Q: A tryptophan sits on a helix of this site, among lysine, arginine and leucine side chains. It belongs to the target, the molybdate transport system regulatory protein from Hyphomicrobiales, and the binder is a nanobody.

Target sequence: MRALPDRATVRFMPSKLNKAGIRLRVFLDPDFAIGPGKAEILEGIRETGSIAAAGRRMNMSYKRAWLLVDTMNARFQQPLVETSRGGRSQGGARLTETGEQVLAHYRRMEVKAAEAVEEEMREMRALLRDMSEQK

Starting nanobody: QVQLVESGGGLVQAGGSLRLSCTASGRNAGGYPYAWFRQAPGKEREFLATVGPSGAFRYYMDSVKGRFTISRDKGKNTVYLQMDSLKPEDTAVYYCTALSDFSDEWQYWGQGTQVTVSS

Structure prediction before any mutation:
Amino acid sequence: MRALPDRATVRFMPSKLNKAGIRLRVFLDPDFAIGPGKAEILEGIRETGSIAAAGRRMNMSYKRAWLLVDTMNARFQQPLVETSRGGRSQGGARLTETGEQVLAHYRRMEVKAAEAVEEEMREMRALLRDMSEQK
Amino acid sequence: QVQLVESGGGLVQAGGSLRLSCTASGRNAGGYPYAWFRQAPGKEREFLATVGPSGAFRYYMDSVKGRFTISRDKGKNTVYLQMDSLKPEDTAVYYCTALSDFSDEWQYWGQGTQVTVSS
């Protein structure tokens, strides 16, 4: 049996498939990783222009969101997120070129990993218990 | 993997000031966010303030905002808590801590330094 997994319509993956699939934590250093949380906050900043708003979308406190961004900015040669400050600038945030590159690499890794283990995922799901007995 | 040592505690009269220091050592200690907590006898540890690795982001609980200032020395892996306008209610053991990147928890703790504020 082949061919069915390679049909474009059958393999179309909505944006929410990754929430039920695998989750990657990429250790770039023994004490520093990029995982779903860091990737999600980078996307949220790109979409909302605000660190606080990106954090709220994830149910992350203002404090935690800023610490996360500040940590990422400190760990790369160039910051991933820049904020607009100064006398006449409104507050806001955006991804730098480095931030876009990091996010793009991480998302590409997710796609590649999901494709690579597709069969194992199907087989493991077939072993799951029916949750209709839930209490 | 980060070791933390607090210092600078002591006895001070109400209205006085004290500066606590926390020296961090270990691999990439400069890349961690740090915070100060305190614990009074019979109470749970209370978060006070945090500073990001760059030193640019700082956050304070309302109970200490305006009286306490957290800062860090980028080159020395040292975090400070300047405490002004001290009150007897500030009497506690003060702890320095670092936030673990992948546990999202305050995972590394110093042994604490006692601060006693007399009336």
């Amino acid at each position: 049996m082949r061919a069915l997994p390679d049909r474009a319509t059958v393999r179309f993956m909505p944006s929410k498939l990754n929430k039920a699939g695998i989750r990657l934590r990429v250790f770039l250093d023994p004490d520093f990783a990029i995982g779903p949380g860091k990737a999600e906050i980078l996307e949220g900043i790109r979409e909302t222009g605000s660190i606080a708003a990106a954090g709220r979308r994830m149910n992350m406190s203002y404090k935690r969101a800023w610490l996360l961004v500040d940590t990422m900015n400190a760990r790369f040669q160039q910051p991933l997120v820049e904020t607009s400050r100064g006398g006449r600038s409104q507050g806001g945030a955006r991804l730098t070129e480095t931030g876009e590159q990091v996010l793009a690499h991480y998302r590409r890794m997710e796609v590649k990993a999901a494709e690579a283990v597709e069969e194992e995922m199907r087989e493991m799901r077939a072993l799951l218990r029916d949750m209709s007995e839930q209490k | 993997q980060v070791q933390l040592v607090e210092s600078g505690g002591g006895l001070v009269q109400a209205g006085g000031s004290l500066r606590l220091s926390c020296t961090a050592s270990g691999r990439n200690a400069g890349g961690y966010p740090y915070a100060w907590f305190r614990q009074a006898p019979g109470k749970e540890r209370e978060f006070l303030a945090t500073v990001g690795p760059s030193g640019a982001f700082r956050y304070y609980m309302d109970s200490v905002k305006g009286r306490f200032t957290i800062s860090r020395d980028k080159g020395k892996n040292t975090v400070y808590l300047q405490m002004d306008s001290l009150k007897p209610e500030d009497t506690a053991v003060y702890y320095c801590t670092a936030l673990s990147d992948f546990s999202d928890e305050w995972q590394y703790w110093g042994q604490g330094t006692q601060v006693t504020v007399s009336s």

How should I read the rounds?

A: Every structure and binding outcome here is a computed prediction, with nothing measured at the bench. Each round edits the best design so far, called the reference, and is compared with it. Numbering runs sequentially along each chain, without an antibody scheme.

Q: What does p.Asp101Asn do, in the binder's CDR3 loop?

A: Predicted affinity falls, so the starting design remains the reference. Binder Asp101 lies against target Phe32, hydrogen-bonds to the backbone of target Ala33 and forms a salt bridge with target Lys38. Neutral asparagine keeps these neighbours but loses the salt bridge, and the one between binder Asp104 and target Arg64 also goes. The cost could come from the charge, the amide's fit or the wider rearrangement.

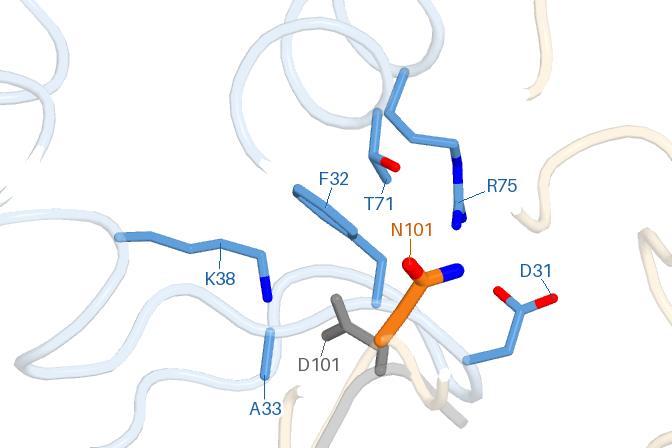
The p.Asp101Asn edit, with the old side chain gray, the new one orange, and target residues including Phe32, Ala33 and Lys38 blue. These views use one predicted model apiece and draw its polar contacts as dashes; only those that persist from model to model count as bonds in the text.

Q: And p.Leu99Tyr, in the same loop?

A: Predicted affinity stays about level, and the edit is dropped. Leucine only grazes target Leu67, whereas tyrosine rests against target Arg64 and hydrogen-bonds to it. Meanwhile binder Thr50 and Phe57 lose contact with target Leu67 and Tyr62 respectively, so gains and losses may cancel.

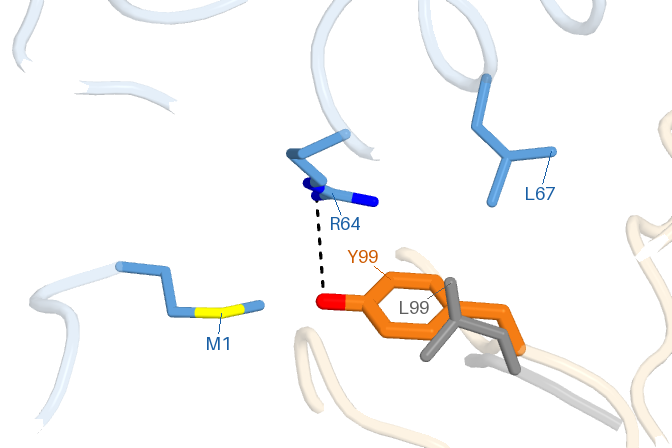
The p.Leu99Tyr edit beside target Arg64 and Leu67.

Q: What about p.Leu99Met/p.Phe102Val, both in CDR3?

A: This is a better predicted binder, and it becomes the reference. Methionine only brushes target Arg64 and Leu67. Valine keeps the phenylalanine's contacts with target Phe27 and Asp31, and adds target Phe32 and a backbone hydrogen bond with target Arg25. A compact hydrophobic side chain may let the loop settle closer, though neither edit can be credited alone.

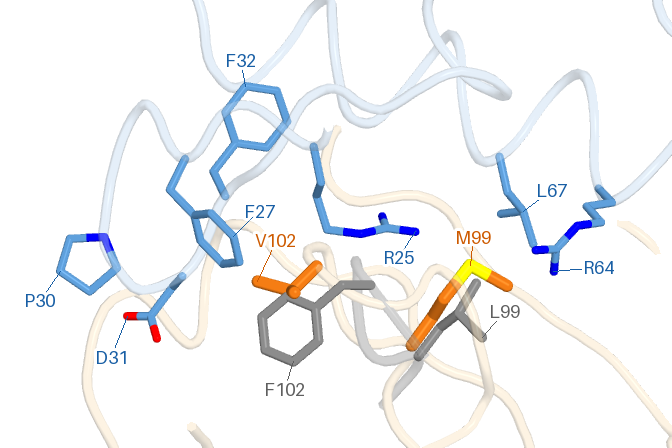
The p.Leu99Met/p.Phe102Val edits with target Arg25, Phe27, Asp31, Phe32, Arg64 and Leu67.

Q: How does p.Met99Trp fare?

A: There is little change in predicted affinity, so methionine stays. The large indole leans on target Arg64, which methionine hardly reaches, but binder Trp106 comes away from target Leu67. Extra bulk here seems to trade one contact for another.

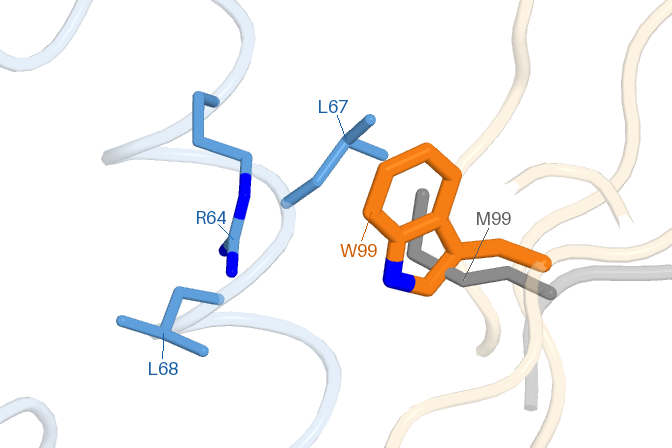
The p.Met99Trp edit near target Arg64, Leu67 and Leu68.

Q: Over in CDR2, what follows from p.Thr50Phe?

A: The design is a comparable predicted binder, and the reference holds. Threonine fits against target Lys63 and Leu67, while the bigger ring only skims Leu67. Binder Phe47 and Phe57 lose some packing on that helix, and binder Ser100 and Tyr108 gain hydrogen bonds to target Asp31, perhaps compensating.

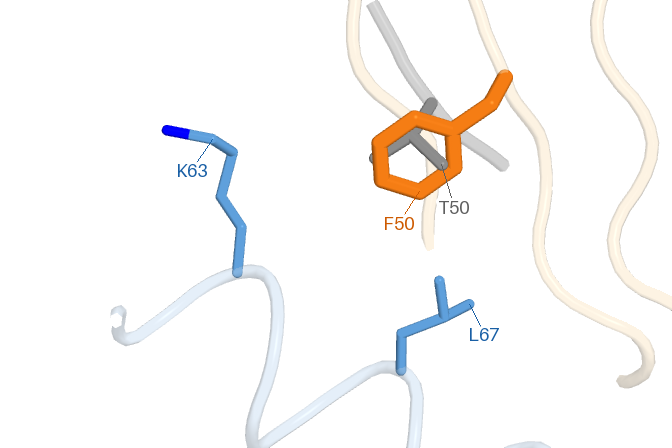
The p.Thr50Phe edit with target Lys63 and Leu67.

Q: What happens with p.Arg27Ser/p.Phe57Tyr, spanning CDR1 and CDR2?

A: Predicted affinity falls sharply, and both edits are discarded. In the reference, binder Arg27 forms salt bridges with target Asp29 and Asp31, and binder Phe57 nestles among target Tyr62, Lys63, Trp66 and Leu67. Serine removes a positive charge, and tyrosine brings a hydroxyl to a largely hydrophobic patch. Either could hurt, but the edited nanobody cannot be placed reliably on the target, so there are no new contacts to interpret.

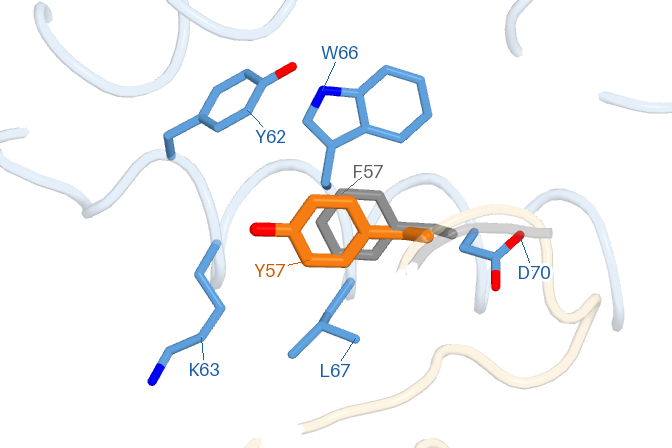
The p.Phe57Tyr edit with target Tyr62, Lys63, Trp66 and Leu67.

Q: And p.Phe57Lys on its own?

A: It makes a poorer predicted binder, so phenylalanine is retained. Lysine still lies along target Trp66 but gives up target Tyr62, Lys63 and Leu67. A thin, charged chain probably cannot cover this patch as a flat ring does.

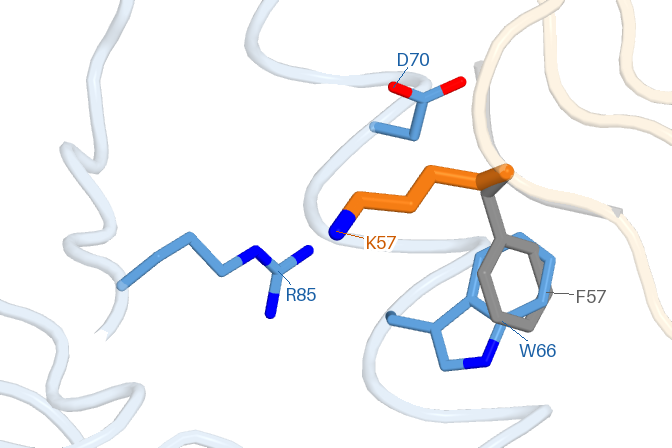
The p.Phe57Lys edit near target Trp66, Asp70 and Arg85, with the old binder laid onto the new pose.

Q: What does p.Gly31Phe do in CDR1?

A: Predicted affinity rises, and this design is the new reference. Glycine has no side chain and scarcely meets target Thr71. Phenylalanine reaches target Ala74 and Arg75, and binder Asn28 also settles against target Asp31. The ring plausibly covers an unused surface, since an alanine methyl and an arginine's hydrocarbon stem both suit nonpolar packing.

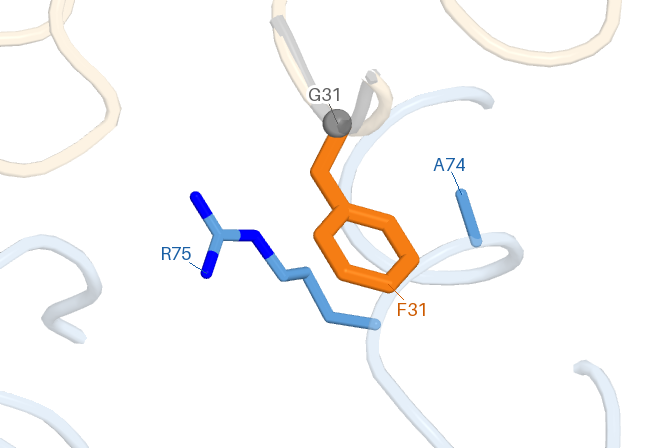
The p.Gly31Phe edit beside target Ala74 and Arg75.

Q: How about p.Thr50Leu/p.Tyr59Phe, both in CDR2?

A: Predicted affinity hardly moves, and neither is kept. Leucine touches target Lys63 and Leu67 just as threonine does, while phenylalanine keeps the tyrosine's contact with target Lys63 but loses target Tyr62. Binder Pro33 and Met99 pick up packing on target Leu67. Making this pair more hydrophobic brings no apparent net benefit.

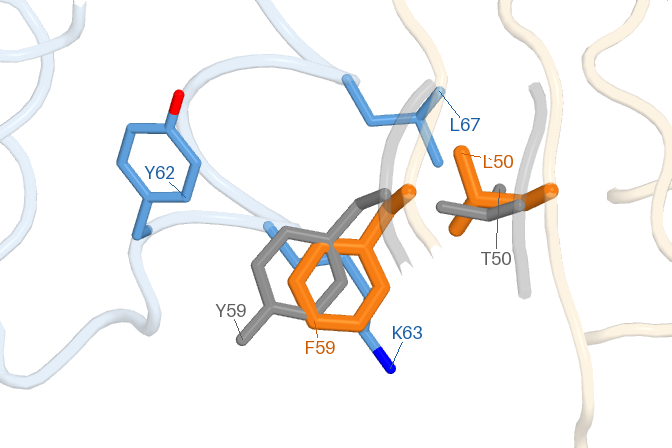
The p.Thr50Leu/p.Tyr59Phe edits with target Tyr62, Lys63 and Leu67.

Q: What comes of p.Asn28Ala in CDR1?

A: The result is a similar predicted binder, leaving the reference in place. Asparagine touches and hydrogen-bonds to target Asp31, while alanine makes only glancing contact with target Asp31 and Arg75. That hydrogen bond appears dispensable, possibly because water replaces it readily.

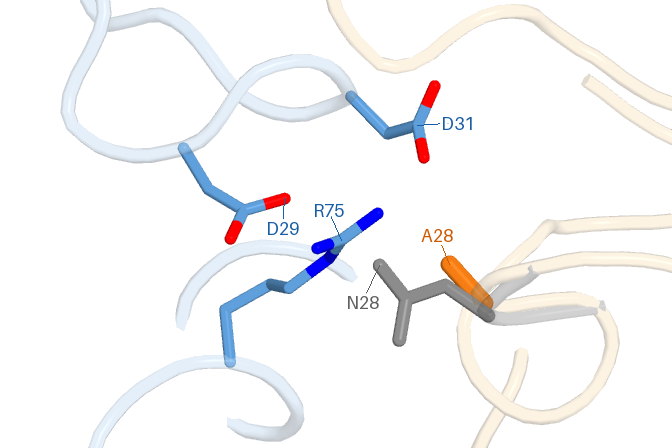
The p.Asn28Ala edit near target Asp29, Asp31 and Arg75.

Q: And p.Pro53Arg in CDR2?

A: That is a far poorer predicted binder, and proline stays. Its compact ring sits against target Asp70, Thr71 and Ala74. Arginine keeps Ala74 and makes a backbone hydrogen bond with Asp70, but loses Thr71. CDR1 loosens too: binder Phe31 leaves target Ala74, and binder Tyr32 loses its hydrogen bond to target Asp31. The long side chain may fit badly here, or the loop may need proline's rigidity.

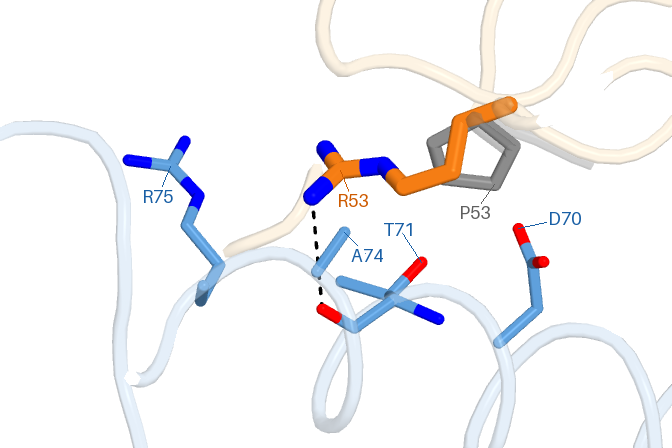
The p.Pro53Arg edit with target Asp70, Thr71, Ala74 and Arg75.

Q: Back in CDR3, what does p.Met99Gln give?

A: Much the same predicted affinity, so it is not carried forward. Methionine lightly touches target Arg64, Leu67 and Leu68, and polar glutamine just grazes Leu67. With tyrosine and tryptophan also making little difference, binder position 99 looks tolerant.

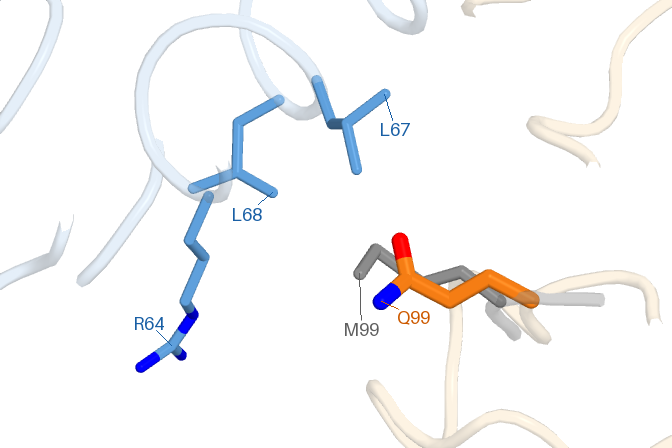
The p.Met99Gln edit beside target Arg64, Leu67 and Leu68.

Q: What about p.Arg27Met/p.Ser54Lys, in CDR1 and CDR2?

A: Predicted affinity falls, and the reference is unchanged. Methionine loses the arginine's salt bridges to target Asp29 and Asp31 and finds no lasting partner. Lysine exchanges the serine's hydrogen bonds with target Asp70 for contact with target Ala74, forming no salt bridge despite the nearby acid. Both edits remove polar contacts, so the blame cannot be divided.

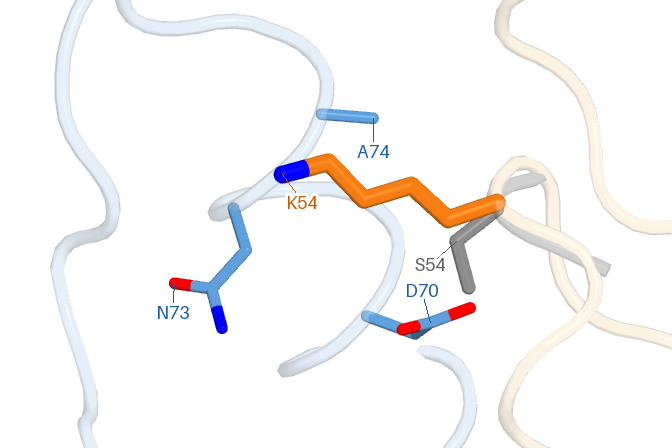
The p.Ser54Lys edit with target Asp70, Asn73 and Ala74.

Q: How does p.Val102Thr turn out, in CDR3?

A: It leaves predicted affinity about where it is, and valine remains. Threonine has nearly the same branched shape. It preserves the backbone hydrogen bond with target Arg25 and the packing against target Phe27, Asp31 and Phe32, adding target Ala33. Shape may matter more here than strict hydrophobicity.

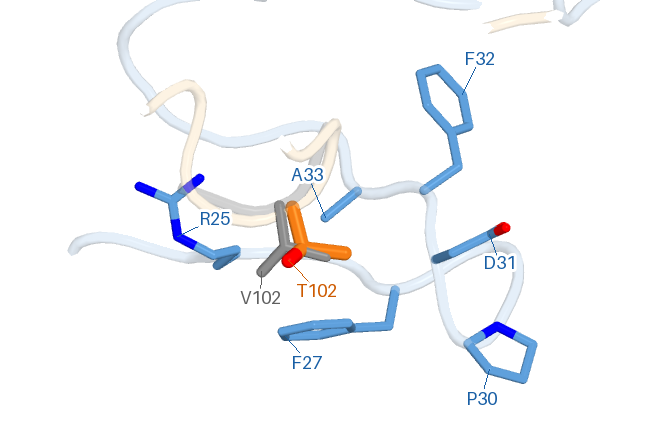
The p.Val102Thr edit among target Arg25, Phe27, Asp31, Phe32 and Ala33.

Q: And next door, p.Asp101Gly?

A: Predicted affinity rises, making this the reference. In the preceding reference, the aspartate touches target Phe32 and Thr71 and forms a salt bridge with target Arg75. Glycine gives these up but keeps the backbone hydrogen bonds with target Ala33 and Lys38. The contacts alone do not explain the gain. Glycine may ease the backbone's fit or avoid the cost of burying a polar group. Asparagine would offer neither relief, and lost charge now seems an incomplete explanation for its result, although the surrounding sequence differs.

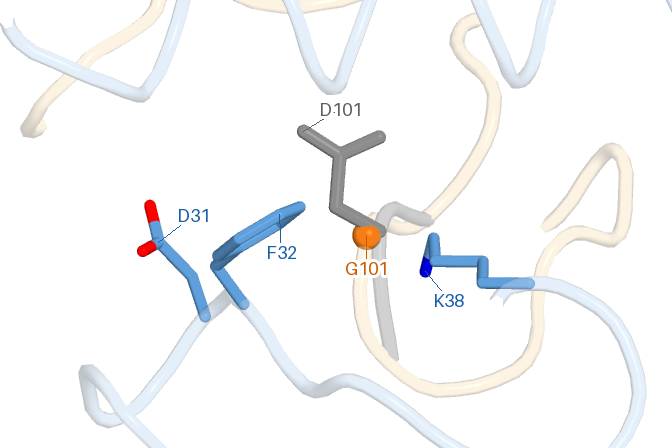
The p.Asp101Gly edit near target Asp31, Phe32 and Lys38, with the old binder laid onto the new pose.

Q: What does p.Ala56Asp/p.Ser103Thr do, in CDR2 and CDR3?

A: Predicted affinity is essentially unchanged, and neither edit is adopted. Binder Ala56 has a backbone hydrogen bond with target Arg88, whereas aspartate holds no consistent contact. At binder position 103, serine and threonine alike only brush target Arg64. Both positions seem peripheral.

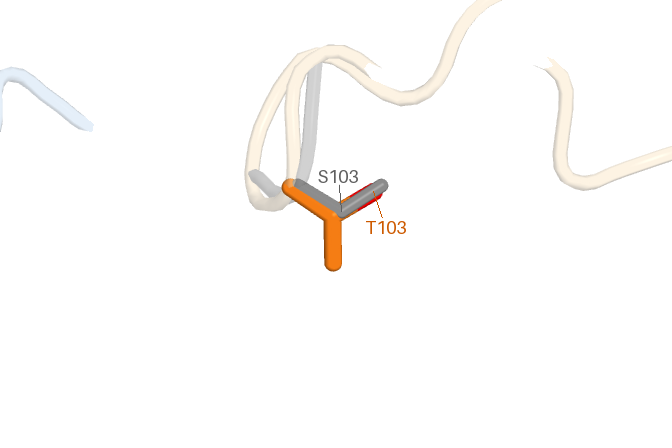
The p.Ser103Thr edit, with no target residue close enough to be drawn.

Q: Which design is best overall?

A: The one carrying p.Gly31Phe/p.Leu99Met/p.Asp101Gly/p.Phe102Val. It is a far better predicted binder than the start, and its interface is modelled with confidence.

Final nanobody: QVQLVESGGGLVQAGGSLRLSCTASGRNAGFYPYAWFRQAPGKEREFLATVGPSGAFRYYMDSVKGRFTISRDKGKNTVYLQMDSLKPEDTAVYYCTAMSGVSDEWQYWGQGTQVTVSS

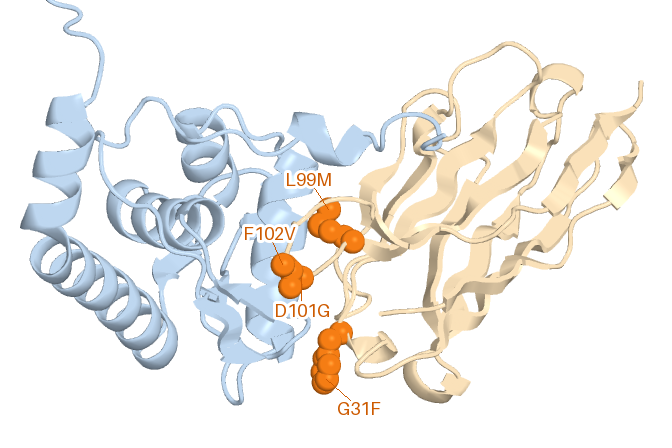
The whole final complex, with the target pale blue, the binder pale orange and the side chains that differ from the start as orange spheres.

Q: So what does this target want from a binder?

A: Along the target's helix, the predictions favor aromatic rings with compact residues between them. Binder Phe57 covers the patch around target Trp66, binder Phe31 covers target Ala74 and Arg75, and binder Pro53 and Ser54 fit closely at target Asp70. At the target's strands they favor glycine at binder position 101, bonding through its backbone, and are equally content with valine or threonine at 102.

Complementary charges complete the modelled interface: binder Arg27 pairs with target Asp29, and binder Asp104 and Glu105 with target Lys38 and Arg64, though no round isolates their worth.

The predictions show no reward for added bulk at binder positions 50 and 99. They argue against arginine at 53, lysine at 57 and asparagine at 101, and, less separably, against replacing Arg27 together with Ser54 or Phe57.